Nanobody swaps against a RelE family toxin

The target is a type II toxin-antitoxin system RelE family toxin from Corynebacterium: MKFTKQATKELRKIRQGNPDIFRKIRESIKDLAENPFPNGYKKLKGEDDAYRIRVGSYRVLYTVKDAELLIEVFRVGPRGDVYKHITQ

The starting binder is this nanobody, numbered sequentially like the target: QVQLQESGGGLVQAGGSLRLSCAASGRTSEINTMGWFRQAPGKEREFVTAISRSGRGINYADSVKGRFTISRDNAKNTAYLQMNSLKPEDTAVYYCAGVKGFTRREADKYAYWGQGTQVTVSS

Predicted starting complex, target first:
Amino acid sequence: MKFTKQATKELRKIRQGNPDIFRKIRESIKDLAENPFPNGYKKLKGEDDAYRIRVGSYRVLYTVKDAELLIEVFRVGPRGDVYKHITQ
Amino acid sequence: QVQLQESGGGLVQAGGSLRLSCAASGRTSEINTMGWFRQAPGKEREFVTAISRSGRGINYADSVKGRFTISRDNAKNTAYLQMNSLKPEDTAVYYCAGVKGFTRREADKYAYWGQGTQVTVSS
Repeated sequence: MKFTKQATKELRKIRQGNPDIFRKIRESIKDLAENPFPNGYKKLKGEDDAYRIRVGSYRVLYTVKDAELLIEVFRVGPRGDVYKHITQ
Repeated sequence: QVQLQESGGGLVQAGGSLRLSCAASGRTSEINTMGWFRQAPGKEREFVTAISRSGRGINYADSVKGRFTISRDNAKNTAYLQMNSLKPEDTAVYYCAGVKGFTRREADKYAYWGQGTQVTVSS
């Protein structure tokens, strides 16, 4: 499991501003390492092998590399913020 | 060079149970995920469930959640599907599938396939 610099910054901001939702997001990300395609996941349009899950009003955006068994979280935040530069 | 063989299919009355097995042979060290798909007459093949080698990555289709349980025995290179509370709509050919990657729901992501076993649930 890897995190981009942006996702790391976003997680720290969420932890400072809402520790309860941060704990839920952290647990959901931990579960992704075991299963990147849980119920309620969605494939993102225009992104090769990129996906999102929902945690309350927040979204976790990640890529999956099957050959390497690697997952990279690249965005975490409220729905309106994470989709500004991504085609749905 | 990977072969998958299903067993345990048959005829059962509604409300009954069956247990399917899928034995993998050949170069099985590269299979991370084993799963089950099914195909009813006139329908497309659909995802049922899949399990990772660790046993912690498990997915179920909504239609079987709570009734079916997947497990695996890595020493025997075998996956099991326990099917409880069977319904007539569960009638299908059940296919075992395998892949190196994560537990995927899309059939085209799986590299290895068994020949299928018939499950028939009578009302």

All structures and binding effects here are computed and would need confirming by experiment.

1. Q: Does F102→T leave the nanobody binding better or worse than the parent sequence? A: Far worse, by prediction. In CDR3, F102 packs against target P36, V64, D66, L69, L70 and I71, and its backbone hydrogen-bonds to D66. With threonine, no reliable pose emerges. This small, polar side chain probably cannot cover such a broad, mostly hydrophobic patch.

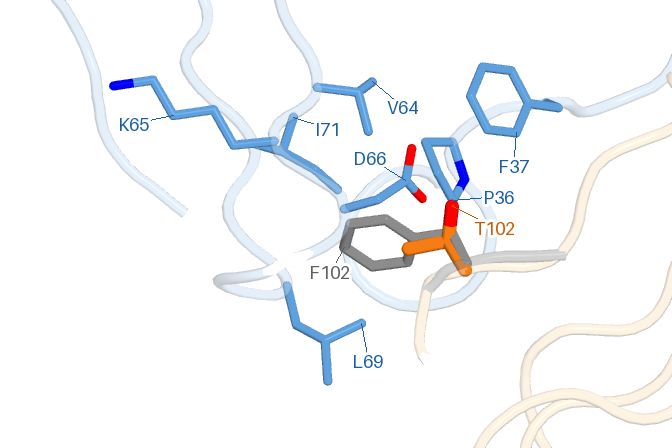
F102→T on the parent's pose near target P36, V64, L69 and I71, with the old side chain gray, the new orange and target residues blue. The close-ups each come from a single predicted structure, whose polar contacts are dashed; the text counts only contacts that most of the models share.

2. Q: After I58→S/G101→A, how well should the nanobody bind? A: Probably far less well. The backbone of I58 in CDR2 hydrogen-bonds to target N35, while G101 in CDR3 only grazes target D66 and L69. The candidate's placement is uncertain. Glycine may supply a bend that alanine resists, but either swap could be responsible.

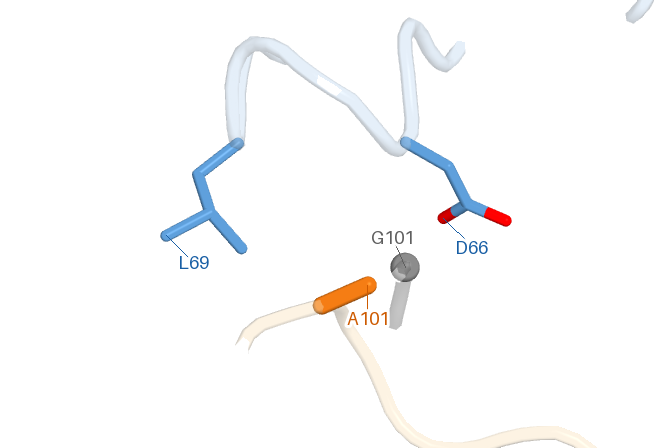
G101→A beside target D66 and L69.

3. Q: Does R105→I reduce predicted affinity? A: Yes, it does. R105 in CDR3 hydrogen-bonds to N39 in a target loop. Isoleucine has no polar group to replace that bond and makes no lasting contact, which plausibly explains the decline.

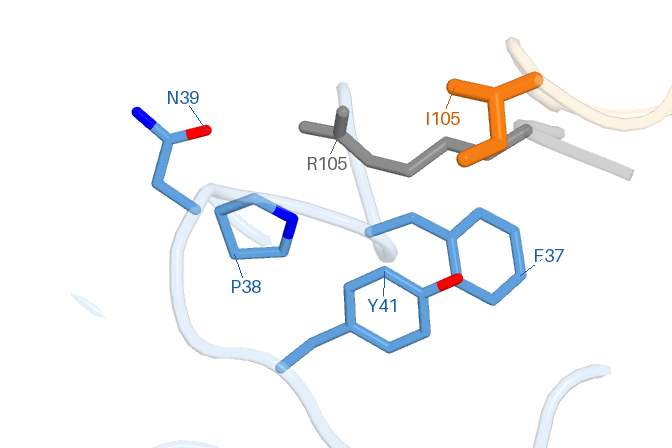
R105→I near target F37, N39 and Y41.

4. Q: What would you expect N32→G/R105→K to do to binding strength? A: Probably weaken it. N32 in CDR1 rests against target L69, and glycine gives that up. Lysine keeps the charge of R105 but loses its bond to target N39. Binder F102 also slips off target L70. The two swaps' effects cannot be separated.

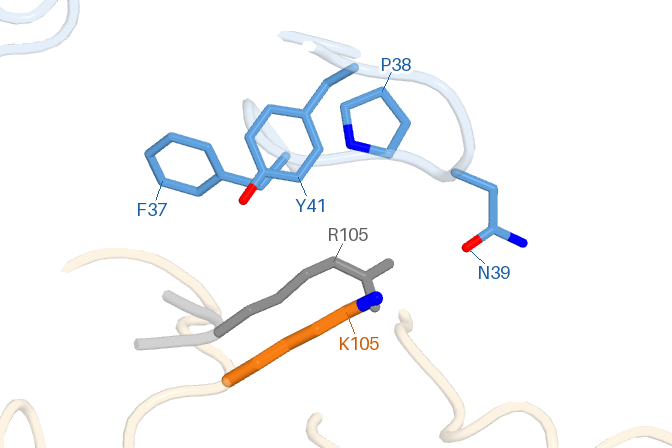
R105→K near target F37, N39 and Y41.

5. Q: Is binding better or worse with G57→M/F102→H? A: The prediction is far worse. G57 in CDR2 lies lightly against target E34 and N35, and the candidate finds no dependable pose. Methionine may crowd that spot, or histidine may be too polar for the hydrophobic patch under binder F102.

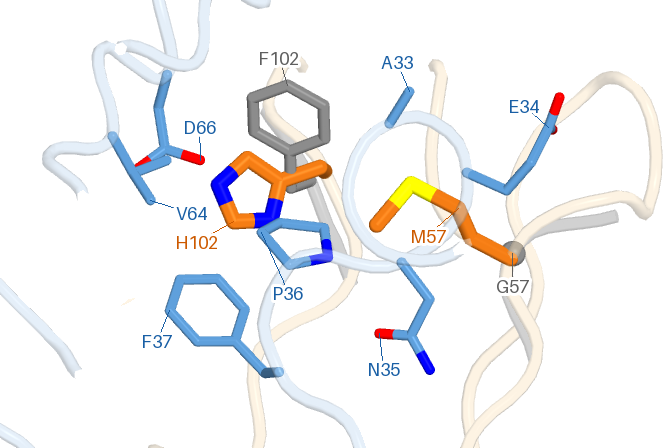
G57→M/F102→H on the parent's pose near target E34, N35, P36 and V64.

6. Q: How well should the nanobody bind after R56→K/G57→I? A: Probably less well. R56 in CDR2 packs against E34 on a target helix, with G57 alongside. Lysine preserves the charge, while isoleucine adds a branched side chain to the loop. The resulting pose is too uncertain to show which matters.

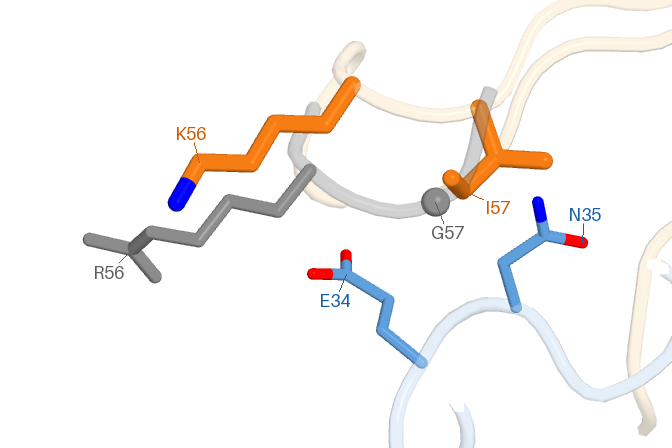
R56→K/G57→I beside target E34 and N35.

7. Q: Does R105→P/K109→R lower predicted affinity? A: No, it raises it, and this candidate becomes the parent sequence. In CDR3, R109 forms a salt bridge with target D66, where lysine had no stable contact. Binder R104 also gains packing on D66. These gains seem to outweigh losing the bond from binder 105 to target N39 and the contact of F102 with target L70, though proline may contribute by stiffening the loop.

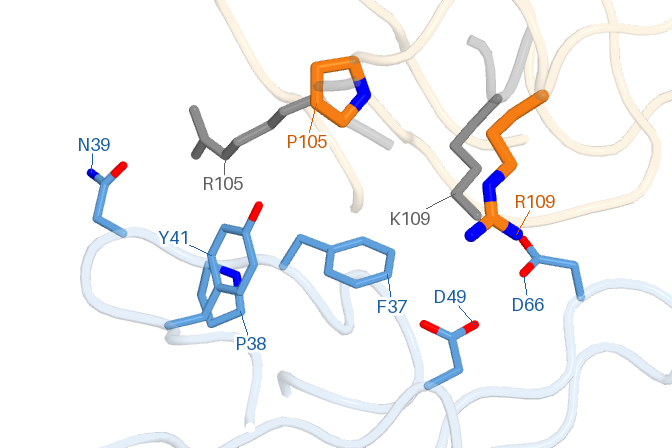
R105→P/K109→R with target N39, Y41, D49 and D66.

8. Q: What, if anything, should P105→K/A111→D do to binding? A: Probably strengthen it, so both swaps carry forward. Neither CDR3 position holds a steady target contact before or after. Binder F102 regains target L70, while binder R104 stops packing on target D66. The loop may settle differently, but the contacts do not really explain the gain.

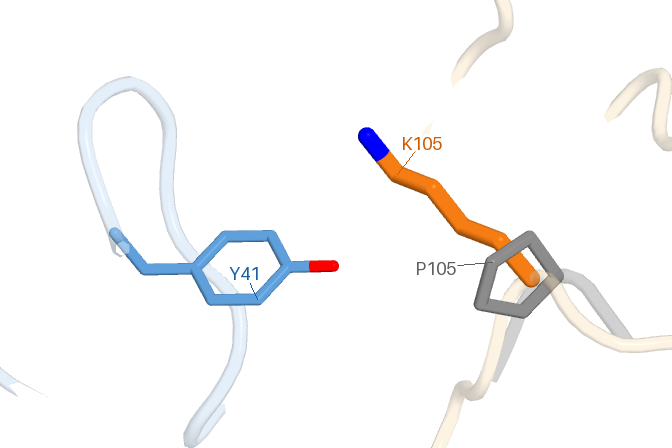
P105→K near target Y41.

9. Q: Does N59→K/G101→I make for better or worse binding than the parent sequence? A: Far worse, as modelled. The swaps remove the CDR2 asparagine that hydrogen-bonds to target N35 and put bulk next to binder F102. No convincing pose results. Both candidates that replace G101 fare badly, though each has a second swap.

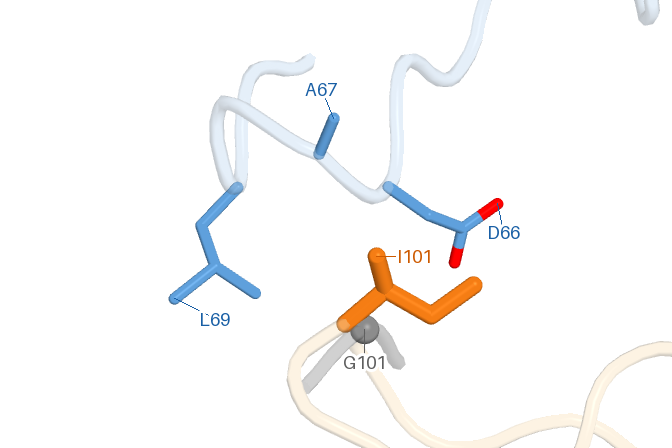
G101→I on the parent's pose near target D66, A67 and L69.

10. Q: After R56→F/R109→L, how well should the nanobody bind? A: Probably far less well. In the parent sequence, R56 now forms a salt bridge with target E34, and R109 with target D49 and D66. F56 packs on target D31 and E34 but has no charge to pair, and L109 makes no persistent contact. Binder R104 also loses its bonds to target D49 and Y51, and F102 leaves target L70. Hydrophobic side chains seem poor partners for these acidic sites.

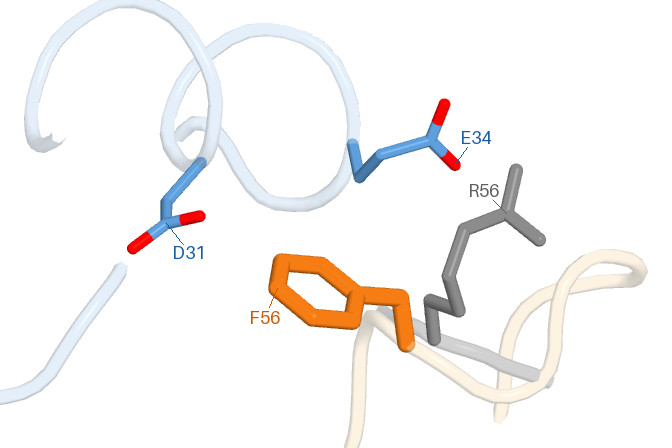
R56→F beside target D31 and E34.

11. Q: Does G57→T/N59→Y reduce predicted affinity? A: Yes, sharply. Yet contacts are added: T57 hydrogen-bonds to the backbone of target E34, Y59 keeps the bond to target N35 and adds one to the backbone of target F37, and both pack on N35. The contacts do not explain the loss, a reminder that more touching need not mean tighter binding.

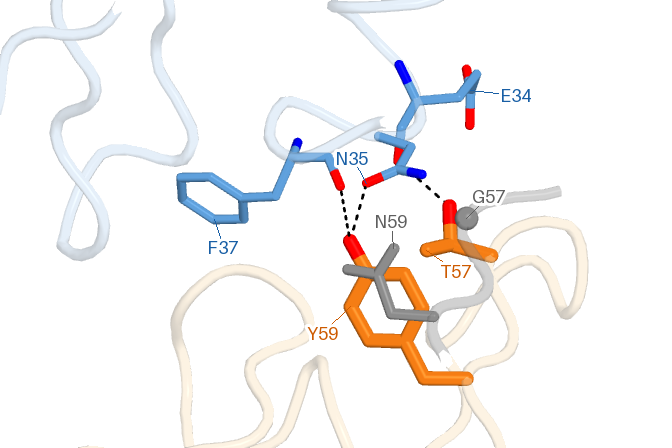
G57→T/N59→Y with target E34, N35 and F37.

12. Q: What would you expect from G57→H/F102→Y? A: Probably much weaker binding. Tyrosine keeps the ring of F102 but brings a hydroxyl to a largely nonpolar target patch, while histidine adds bulk near target E34 and N35. Either could explain why no trustworthy pose appears.

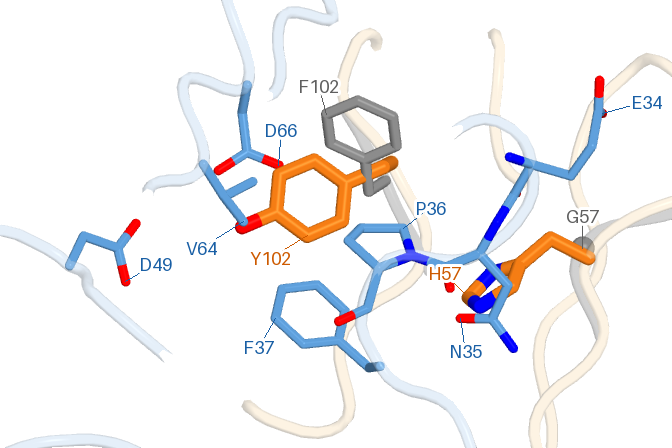
G57→H/F102→Y on the parent's pose near target E34, N35, P36, V64 and D66.

13. Q: Is binding better or worse with N32→Y/T103→I? A: Far worse, by prediction. Y32 still packs on target L69. T103 in CDR3 hydrogen-bonds to target N35 in the parent sequence, whereas isoleucine only brushes target F37. Binder S52 gains a hydrogen bond to target E34. Losing the threonine hydroxyl is a plausible cause, though the tyrosine may also cost something.

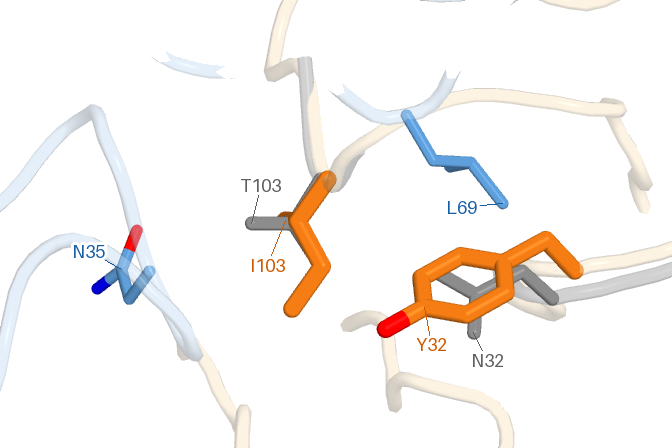
N32→Y/T103→I with target N35 and L69.

14. Q: How well should the nanobody bind after N32→D? A: Probably far less well. N32 lies against target L69, and with aspartate the model cannot place the binder reliably. The two side chains are nearly the same shape, so the likely problem is a negative charge beside a hydrophobic residue.

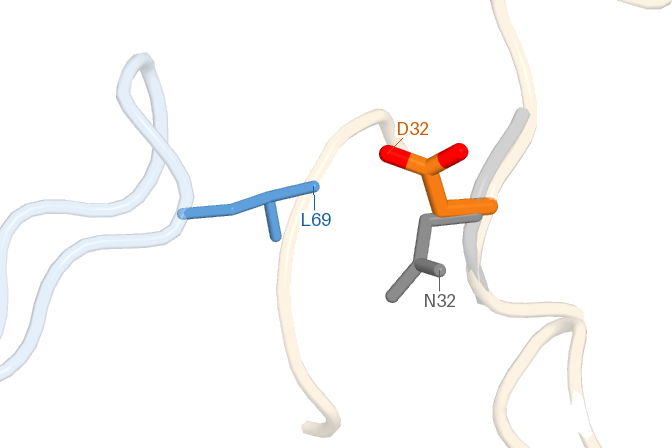
N32→D on the parent's pose beside target L69.

15. Q: Does K100→R/F102→L lower predicted affinity? A: Yes, greatly. K100 in CDR3 only skims target A67 and L69, while F102 spans the hydrophobic patch. The candidate has no well-defined pose. Leucine is hydrophobic too, so the ring's size and flatness may matter, although the arginine could share the blame.

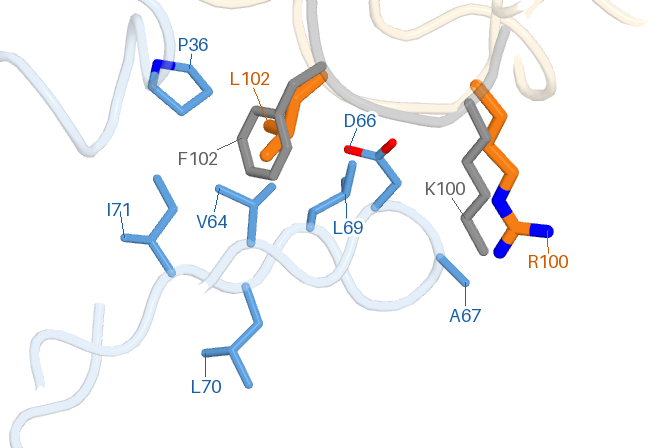
K100→R/F102→L near target P36, V64, A67, L69 and I71.

16. Q: What should G57→S/R109→L do to binding strength? A: Probably weaken it greatly. Leucine cannot form the salt bridges that R109 makes with target D49 and D66, and serine replaces the glycine near target E34 and N35. The pose becomes uncertain, and the lost charge is one likely reason.

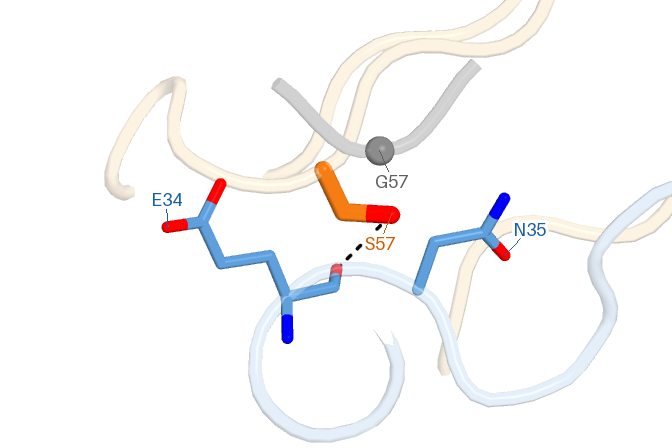
G57→S beside target E34 and N35.

17. Q: Does R109→K leave binding better or worse than in the parent sequence? A: Worse, as computed. Lysine keeps the positive charge but holds neither target D49 nor D66. This lone swap suggests that arginine's longer reach and broad guanidinium group are needed to bridge the two aspartates.

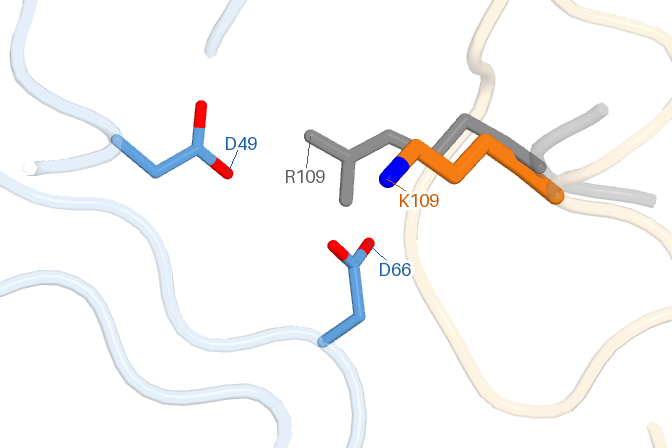
R109→K with target D49 and D66.

18. Q: After V99→F, how well should the nanobody bind? A: Probably better, and this becomes the parent sequence. V99 in CDR3 has no regular contact, whereas phenylalanine packs against target D66. Neighboring binder K100 now packs on target A67. The larger side chain appears to extend the interface along this short helical stretch.

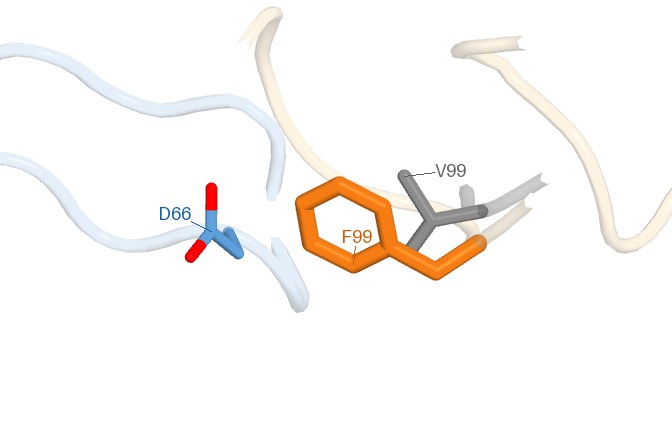
V99→F beside target D66.

19. Q: Does F99→L reduce predicted affinity? A: Yes, by a lot, so F99 stays. Leucine, like valine, fails to hold target D66. Binder S54 gains a hydrogen bond to target E34, but the backbone of binder I58 loses its bond to target N35. The ring seems to provide a fit that the smaller side chains lack.

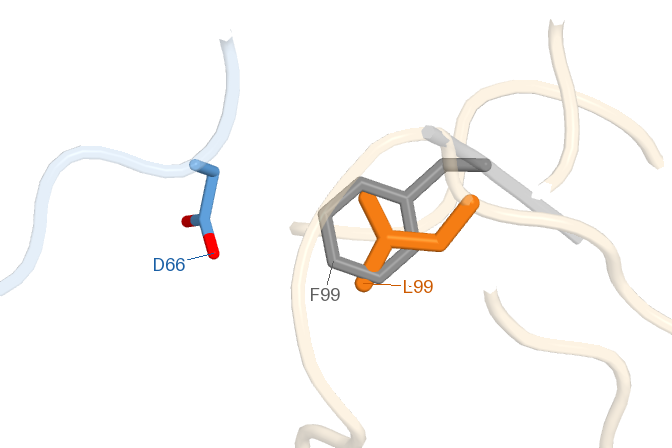
F99→L beside target D66.

The best design overall is candidate 18, predicted to bind far better than the start, with a confidently modelled interface. Its net swaps are V99→F/R105→K/K109→R/A111→D, and its sequence is: QVQLQESGGGLVQAGGSLRLSCAASGRTSEINTMGWFRQAPGKEREFVTAISRSGRGINYADSVKGRFTISRDNAKNTAYLQMNSLKPEDTAVYYCAGFKGFTRKEADRYDYWGQGTQVTVSS

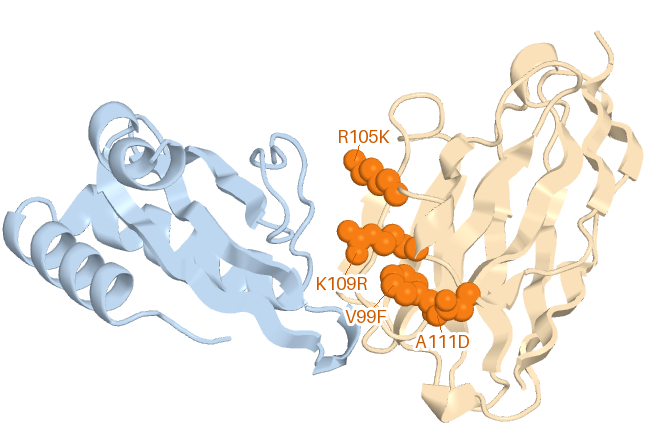
The final complex, with the target pale blue, the binder pale orange and side chains that differ from the start as orange spheres.

For this target, the predictions favor phenylalanine at binder 102, covering target P36, V64, L69, L70 and I71, with neutral N32 beside L69. They favor arginines facing the acidic residues: binder R104 and R109 at target D49 and D66, and R56 at E34. R104 also engages target F37 and Y51. A second phenylalanine at binder 99 packs on target D66, with K100 against A67. Target N35 takes hydrogen bonds from binder N59, T103 and the backbone of I58. Binder K105 and D111 come with a predicted gain but have no clear interface role.

The predictions argue against threonine at binder 102, aspartate at 32, lysine at 109 and leucine at 99, each tried alone. Other replacements of F102, hydrophobic substitutes for R56 or R109, and any side chain at G57 or G101 also look unfavorable, although that evidence comes only from paired swaps.